User: The target is the PTS system mannose-specific EIIBCA component from the Terrabacteria group.

Target sequence: MYIVGVTSCSTGIAHTYMAAEAIKKAAKKLGYKAKVETQGSIGIENKLSKTDIEGADLIIIATDVSMREPERFQGHKVFNCSTEKFIKNRDQALQEAIEFFS

Starting minibinder sequence: SDDEEDDAADAAAAEAGLGGEAAANNRMLRNVVKRLVKRPLSLPELLDALGAIFEYHPRVSSKLMRRLLTKIKRAAQ

Computed backbone of the complex, before any changes:
Amino acid sequence: MYIVGVTSCSTGIAHTYMAAEAIKKAAKKLGYKAKVETQGSIGIENKLSKTDIEGADLIIIATDVSMREPERFQGHKVFNCSTEKFIKNRDQALQEAIEFFS
Amino acid sequence: SDDEEDDAADAAAAEAGLGGEAAANNRMLRNVVKRLVKRPLSLPELLDALGAIFEYHPRVSSKLMRRLLTKIKRAAQ
């Protein structure tokens, strides 16, 4: 299973990075691969390619602000949530995302 | 009483287990701090990062905090 994510937070880059690491850690615990793009004041990091998005089994949008370049996900099913959802309980957040896509 | 004792306790917890929630959180936080210190962050961004980490992880090791503080000092020059 290949999981892709986008994180972005209005409260600062630390929340963005904490949410990104939470997604990756939860995925690794289940033996899944993950790539997480972060968006912040220094720009986009680990940007998801078209191949990444089209090849993903799960797409997680964990953002507290309007995501940059949202048209990349048009026509794709996405799991939307806050950054805090993954920061506070990453394993439950991932299970909810998996169930949403099942 | 000093930061080295806190760092040693964090390392010992990680070595002793295959990942209690506390050990997993400490490893996740270490990765977050590594990303923060490697990015060209402004002083306000670094100060905001310090505050956010302490809010969610008030028992963060002083070693991780020292890495952030070193970056903050350089940004302030």

Model: All structures and outcomes here are computed predictions, not assay measurements.

User: The first step is R35W with L36N, in the binder's second helix. Both old residues rest against the target's Tyr17, and Arg35 also hydrogen-bonds to target Thr38, forms a salt bridge with target Glu45 and lies near target Lys24. True or false: this pair strengthens binding.

Model: False; predicted binding gets much weaker, and the starting design remains the running best. The variant has no reliable placement on the target. Losing both a charge pair and hydrophobic cover for the target's Tyr17 may be responsible.

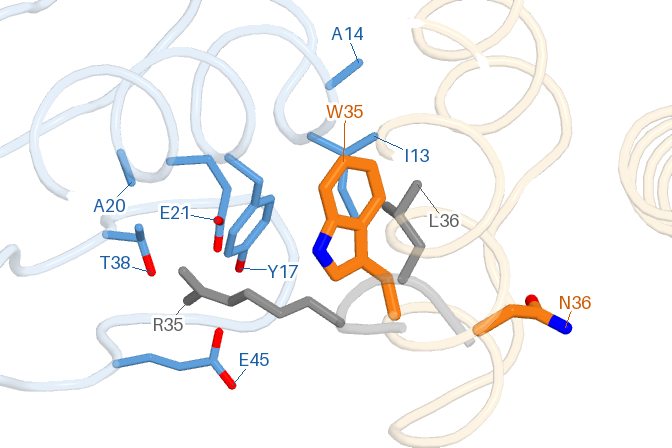
R35W and L36N near target Tyr17, Thr38 and Glu45, with old side chains gray, new ones orange and target residues blue. Throughout, dashed lines are the polar contacts of just the one model drawn; only those that persist from model to model count as bonds in the text.

User: Binder Leu18 sits in a loop, without a lasting target contact. Does the L18D variant enhance binding?

Model: Yes, it enhances predicted binding, so L18D joins the running best. Aspartate makes no lasting contact either, so the interface doesn't explain the gain. An exposed loop may simply suit a charged side chain better than a greasy one.

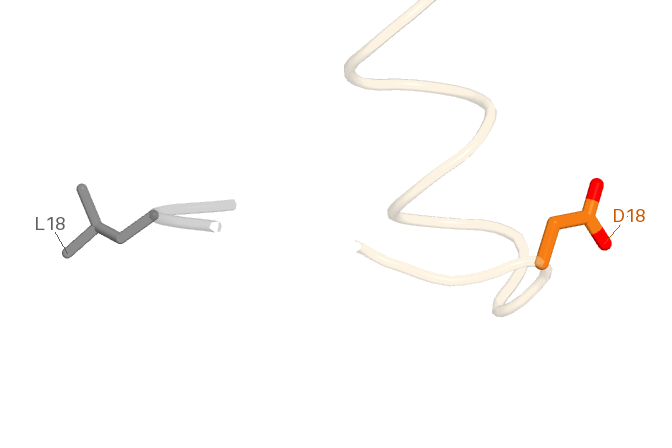
L18D, with the old binder laid onto the new pose and no target residue near enough to draw.

User: Next come L36W, R39L and I53M. Binder Leu36 lies against target Tyr17, loop residue Arg39 meets the target's Tyr17, Ile42 and Glu45, and Ile53 in the third helix grazes target Met18. Do these weaken or strengthen the grip?

Model: They greatly weaken the predicted grip and are dropped. No dependable complex emerges. Leucine cannot keep Arg39's salt bridge to target Glu45, and tryptophan may be too bulky, but the effects can't be separated.

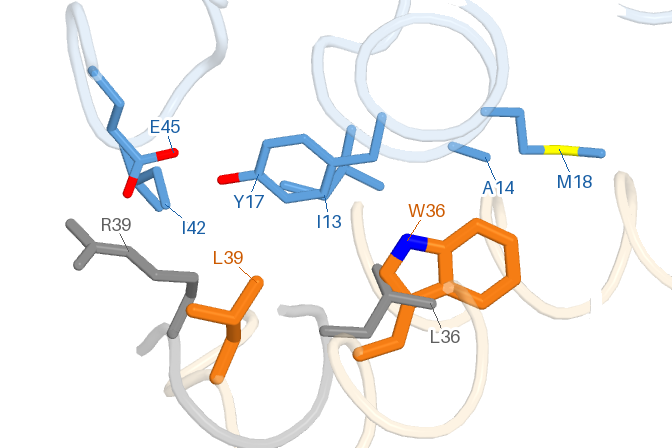
R39L and L36W near target Tyr17, Ile42 and Glu45.

User: Binder Asn31 leans on target Glu21, while Glu15 in the first helix and loop residue Pro58 make no regular contact. Would E15D, N31Q and P58V tighten or loosen the grip?

Model: Tighten it, in the prediction, and all three are carried forward. Gln31 lets go of the target, Asp15 stays clear, and Val58 brushes target Met18. Elsewhere, binder Glu21 pairs with target Lys29, binder Asn25 bonds to the backbone of target Ile87, and binder Met28 reaches target Lys25. The binder's Arg27 and Arg35 no longer sit near target lysines, though Arg35 also leaves target Tyr17. Better charge matching may explain the gain, which can't be credited to any one replacement.

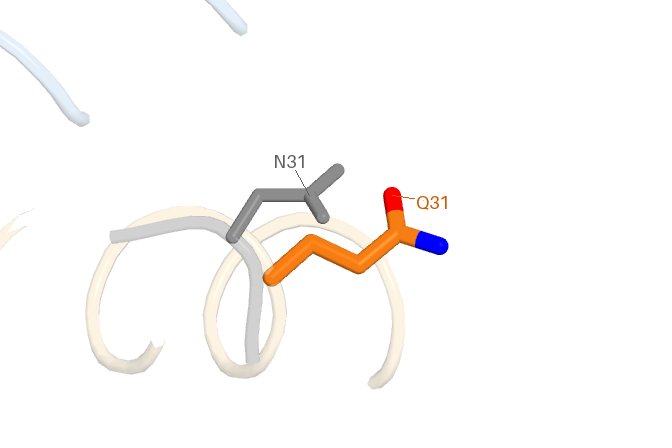
N31Q, with the old binder laid onto the new pose and no target residue within drawing range.

User: Binder Arg35 now forms a salt bridge with target Glu21, loop residue Leu41 skims target Ile13, and Ala52 sits against target Met18. Do R35K, L41V and A52N cost us anything in binding?

Model: Yes, much predicted binding is lost, so the running best stands. The binder shifts: Lys35 meets the target's Ile42 and Glu45, Val41 grazes target Ser41, and Asn52 contacts the target's Ile13 and Ala14, bonding to the latter's backbone. The links to target Lys29 and the Ile87 backbone disappear, so the new contacts may come at the price of a poorer overall fit.

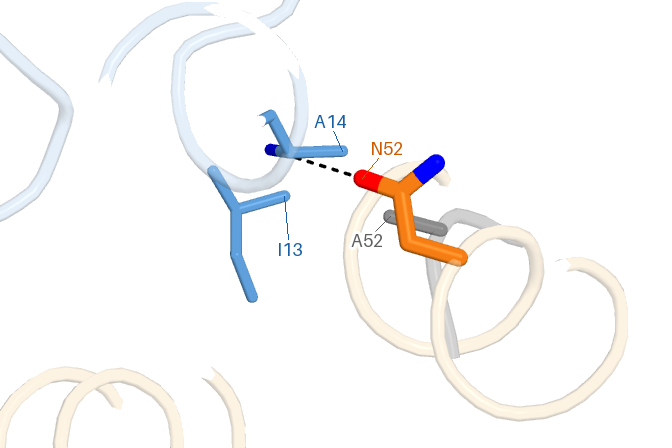
A52N beside target Ile13 and Ala14, with the old binder laid onto the new pose.

User: Binder Asp48 hydrogen-bonds to the backbone of target Ala14, while Val33 and Ala49 lightly touch the target's Met18 and Ala14, respectively. True or false: V33A, D48L and A49Y strengthen binding.

Model: False; modelled binding gets far weaker, and none is kept. The binder finds no convincing position. Leucine's side chain cannot accept the hydrogen bond, and tyrosine probably needs more room than the alanine site offers.

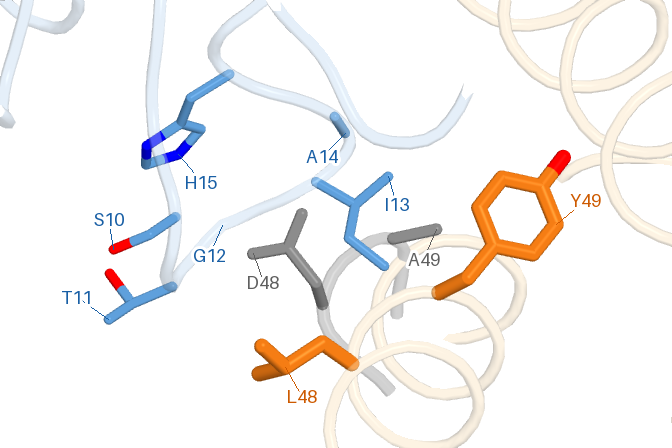
D48L and A49Y near target Thr11, Ile13, Ala14 and His15.

User: Binder Glu45 lies against target Ile13 and hydrogen-bonds to target Ser41, and binder Leu41 just reaches that isoleucine. Does the variant with L41V and E45Q enhance binding?

Model: No, it sharply reduces predicted binding and is set aside. Val41 and Gln45 keep the same contacts as their predecessors, which leaves the loss unexplained.

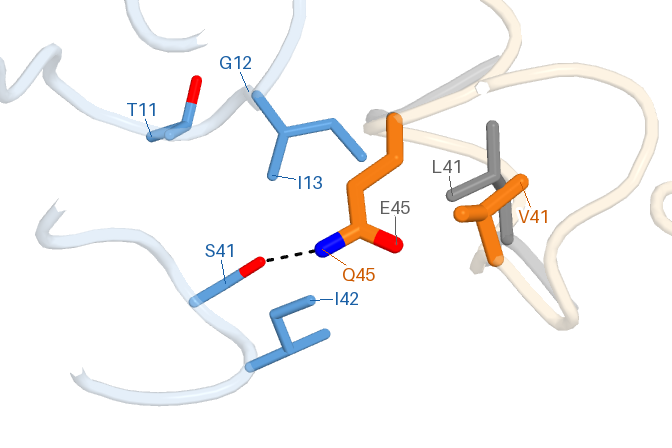
E45Q and L41V near target Ile13, Ser41 and Ile42.

User: Binder Leu29 nestles against the target's Met18 and Ile87. Arg39 hydrogen-bonds to target Tyr17, and Glu55 to target His15, close to the like-charged target Glu84. Do L29E, R39M and E55Q weaken or strengthen the grip?

Model: They weaken the computed grip severely, leaving the running best unchanged. Gln55 bonds to target Glu84, and Met39 lies against the target's Tyr17 and Ile42 without the hydrogen bond. Glu29 keeps target Met18 but loses Ile87, as does binder Asn25. Placing a charge on that hydrophobic patch may outweigh any relief from repulsion.

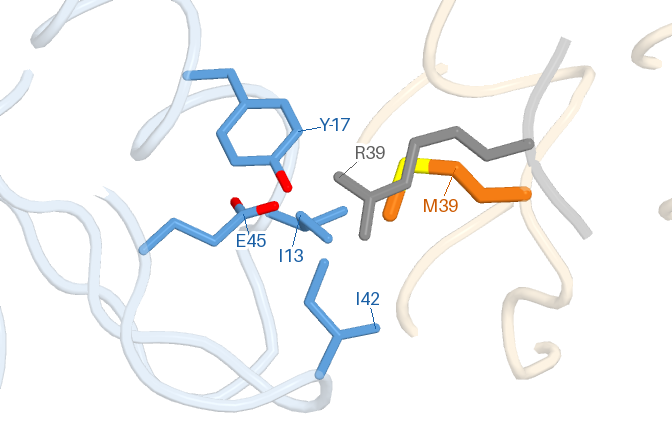
R39M near target Tyr17, Ile42 and Glu45.

User: Binder Glu21 pairs with target Lys29 near target Asp91, Asn25 bonds to the backbone of target Ile87, and Leu41 brushes target Ile13. Do E21N, N25E and L41Y cost us any binding?

Model: Yes, the predicted loss is large, and they are discarded. There is no trustworthy structure to inspect. One possibility is that glutamate, lacking asparagine's hydrogen-bond donor, is a poor partner for the target backbone.

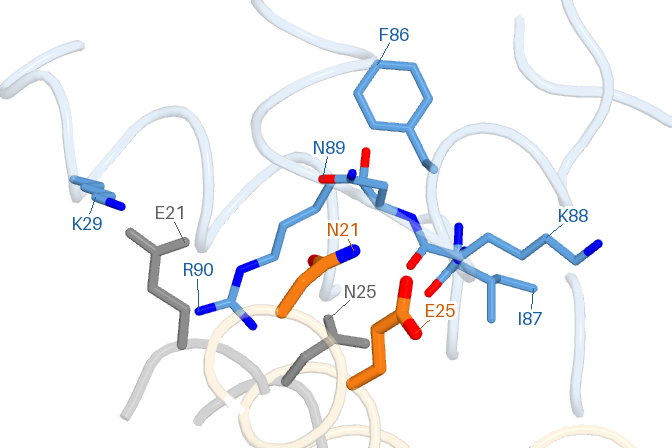
N25E and E21N near target Lys29, Ile87 and Arg90, with the variant laid onto the earlier pose.

User: Would L29K alone, replacing the leucine against the target's Met18 and Ile87, tighten or loosen the grip?

Model: Loosen it, by prediction, so leucine stays. Lysine touches both residues and hydrogen-bonds to the backbone of target Ile87, but binder Asn25 loses its own bond there. The binder seems to swap one bond for another while paying to bring a charge into nonpolar surroundings.

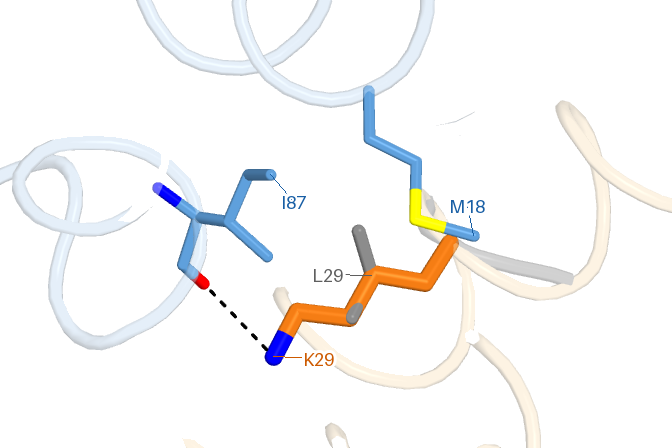
L29K beside target Met18 and Ile87.

User: Binder Asp48 holds the backbone of target Ala14. Binder Tyr56 hydrogen-bonds to target His15 and lies among the target's Glu84, Ile87 and Lys88. True or false: D48L with Y56S strengthens binding.

Model: False; binding is predicted to be far weaker, and the pair is dropped. No clear binding arrangement remains. Serine is probably too small to replace the ring, and leucine gives up a polar anchor; either could be to blame.

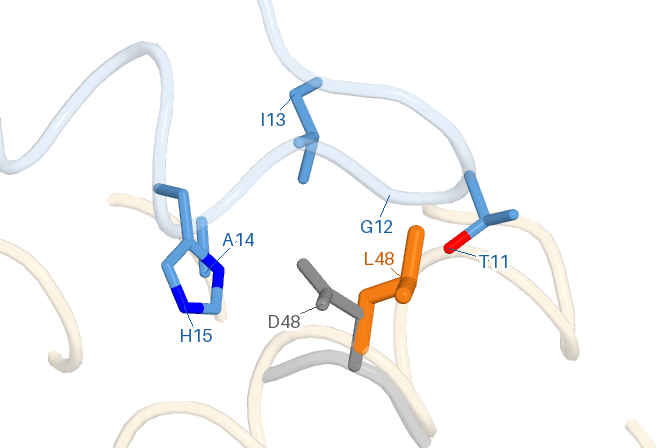
D48L near target Thr11, Ala14 and His15, with the variant laid onto the earlier pose.

User: Binder Glu45 contacts the target's Ile13 and Ser41, and Ala49 skims target Ala14. Does the variant with E45N and A49V enhance binding?

Model: Yes, it enhances modelled binding, and both enter the running best. Asn45 keeps the contact with target Ile13 and the hydrogen bond to target Ser41, while Val49 lightly touches the target's Ile13 and Ala14. A shorter polar group beside a little more hydrophobic bulk may fit more snugly, though the contacts hardly change and neither replacement is tested alone.

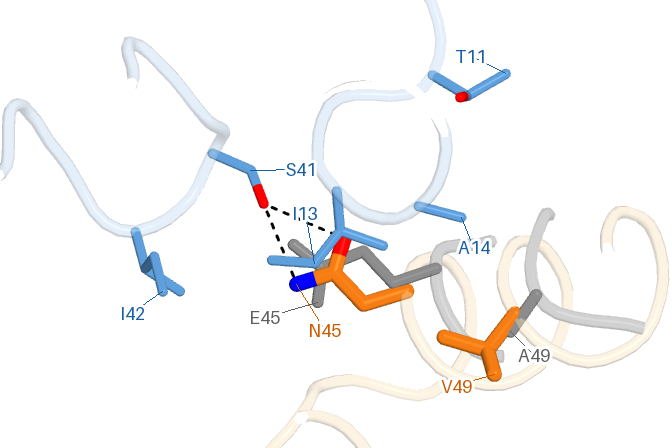
E45N and A49V near target Ile13, Ala14 and Ser41.

User: Binder Arg39 now has a hydrogen bond to target Tyr17 and a salt bridge to target Glu45, and Val58 grazes target Met18. Do R39I and V58A weaken or strengthen the grip?

Model: They weaken the expected grip greatly, so neither is kept. Ile39 rests on target Ile42 instead, and Ala58 has no lasting contact. Binder Leu29 also loses target Ile87, and Arg35 approaches the like-charged target Lys24. Hydrophobic contact seems a poor substitute for the arginine's polar links.

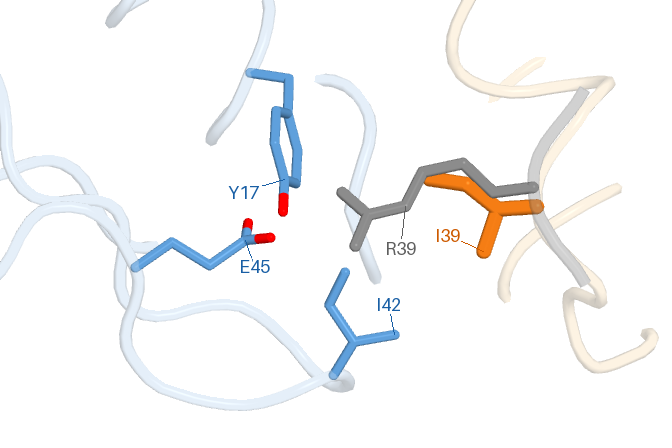
R39I near target Tyr17, Ile42 and Glu45.

User: Binder Val32, in the second helix, is tucked among the target's Tyr17, Met18 and Glu21. Would V32F tighten or loosen the grip?

Model: Loosen it, by a wide predicted margin, so valine stays. This replacement alone leaves the binder without a reliable placement. The site probably fits valine closely and has no room for an aromatic ring.

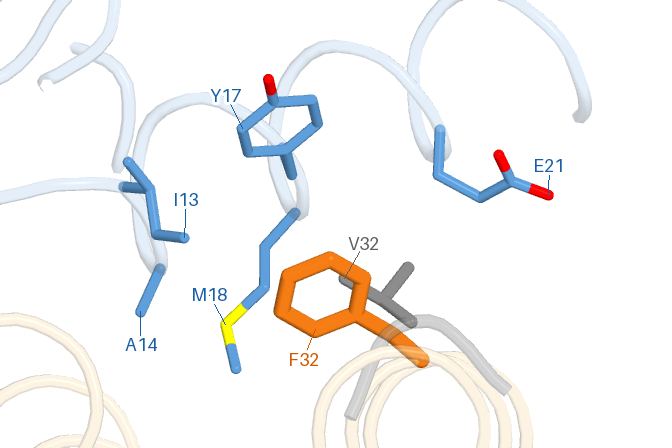
V32F among target Tyr17, Met18 and Glu21.

User: Binder Leu29 covers the target's Met18 and Ile87, and Arg39 links to the target's Tyr17 and Glu45. Do L29Y and R39S cost us anything?

Model: Yes, a great deal of computed binding is lost, and the running best stands. Tyr29 keeps both neighbours and bonds to the backbone of target Ile87, while binder Asn25 loses that bond. Ser39 makes no regular contact, and binder Ala52 leaves target Met18. Losing the arginine is a plausible cause, though the larger ring may contribute.

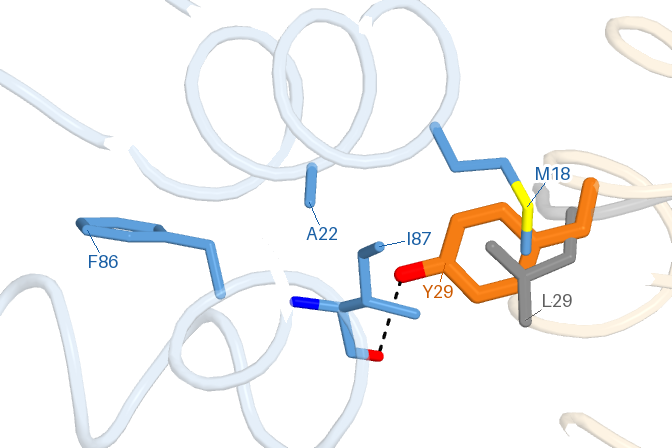
L29Y near target Met18, Ala22, Phe86 and Ile87.

User: Binder Ala24 just reaches target Arg90, and Leu29 still meets the target's Met18 and Ile87. True or false: A24S with L29K strengthens binding.

Model: False; predicted binding gets much weaker, and both are discarded. No dependable complex forms in the model. L29K was already unfavorable alone, in an earlier design, and serine may add to the harm because it favors a helix less than alanine does.

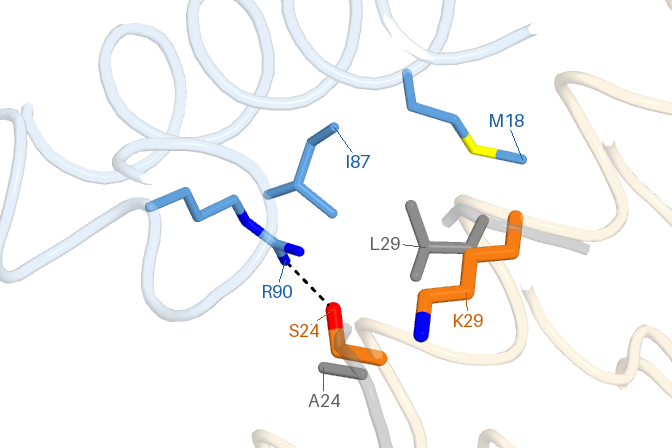
L29K and A24S near target Met18, Ile87 and Arg90.

User: Binder Asn25 hydrogen-bonds to the target's Arg90 and Ile87 backbone, Val33 brushes target Met18, and Asn45 contacts the target's Ile13 and Ser41. Does the variant with N25Y, V33M and N45I enhance binding?

Model: No, it strongly reduces predicted binding and is not kept. Tyr25 retains the backbone bond but loses target Arg90, and Ile45 retains target Ile13 but loses Ser41. Met33 and Tyr56 settle against target Met18, while the binder's Leu29, Ala52 and Glu55 lose the target's Ile87, Met18 and His15, respectively. The added bulk may disturb neighbouring contacts as well as sacrificing hydrogen bonds.

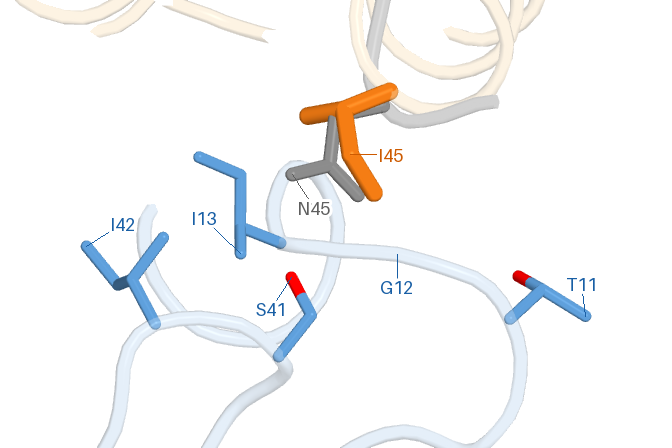
N45I near target Ile13, Ser41 and Ile42.

User: Which design is best overall?

Model: The one carrying E15D, L18D, N31Q, E45N, A49V and P58V. It is predicted to bind far better than the starting design, with a confidently modelled interface.

Final sequence: SDDEEDDAADAAAADAGDGGEAAANNRMLRQVVKRLVKRPLSLPNLLDVLGAIFEYHVRVSSKLMRRLLTKIKRAAQ

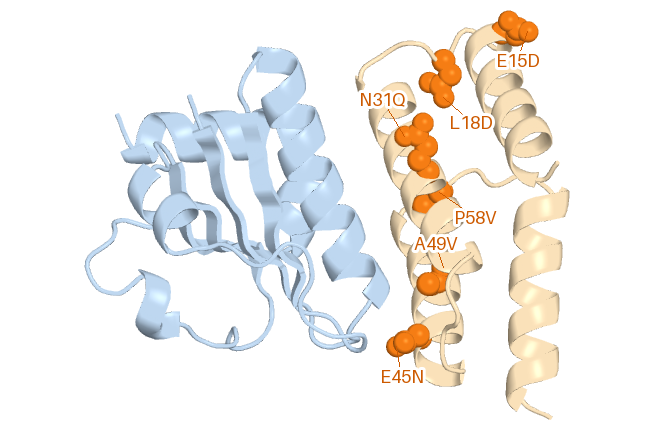
The whole final complex, with the target pale blue, the binder pale orange and side chains that differ from the start as orange spheres.

User: What does this target want from a binder?

Model: The predictions favor a closely fitted hydrophobic centre with polar anchors around it. The binder's Met28, Leu29, Val32, Leu36 and Ala52 cover the surface around the target's Ile13, Tyr17, Met18, Ala22 and Ile87. Single replacements give the clearest evidence: position 29 prefers leucine to charged lysine, and position 32 prefers compact valine to phenylalanine.

Around that centre, the favored design has Arg35 pairing with target Glu21, and Arg39 reaching the target's Tyr17 and Glu45. Short polar side chains supply hydrogen bonds: Asn25 to the target's Arg90 and Ile87 backbone, Asn45 to target Ser41, and Asp48 to the target's Thr11 and Ala14 backbone. The binder's Glu55 and aromatic Tyr56 both hold target His15. These anchors were only changed alongside other positions, so their individual importance is less certain.

The predictions disfavor crowding the centre, putting charge into it, or trading polar anchors for hydrophobic side chains. They favor modest changes at the rim or away from the interface, such as aspartate at binder position 18, that leave the central contacts intact.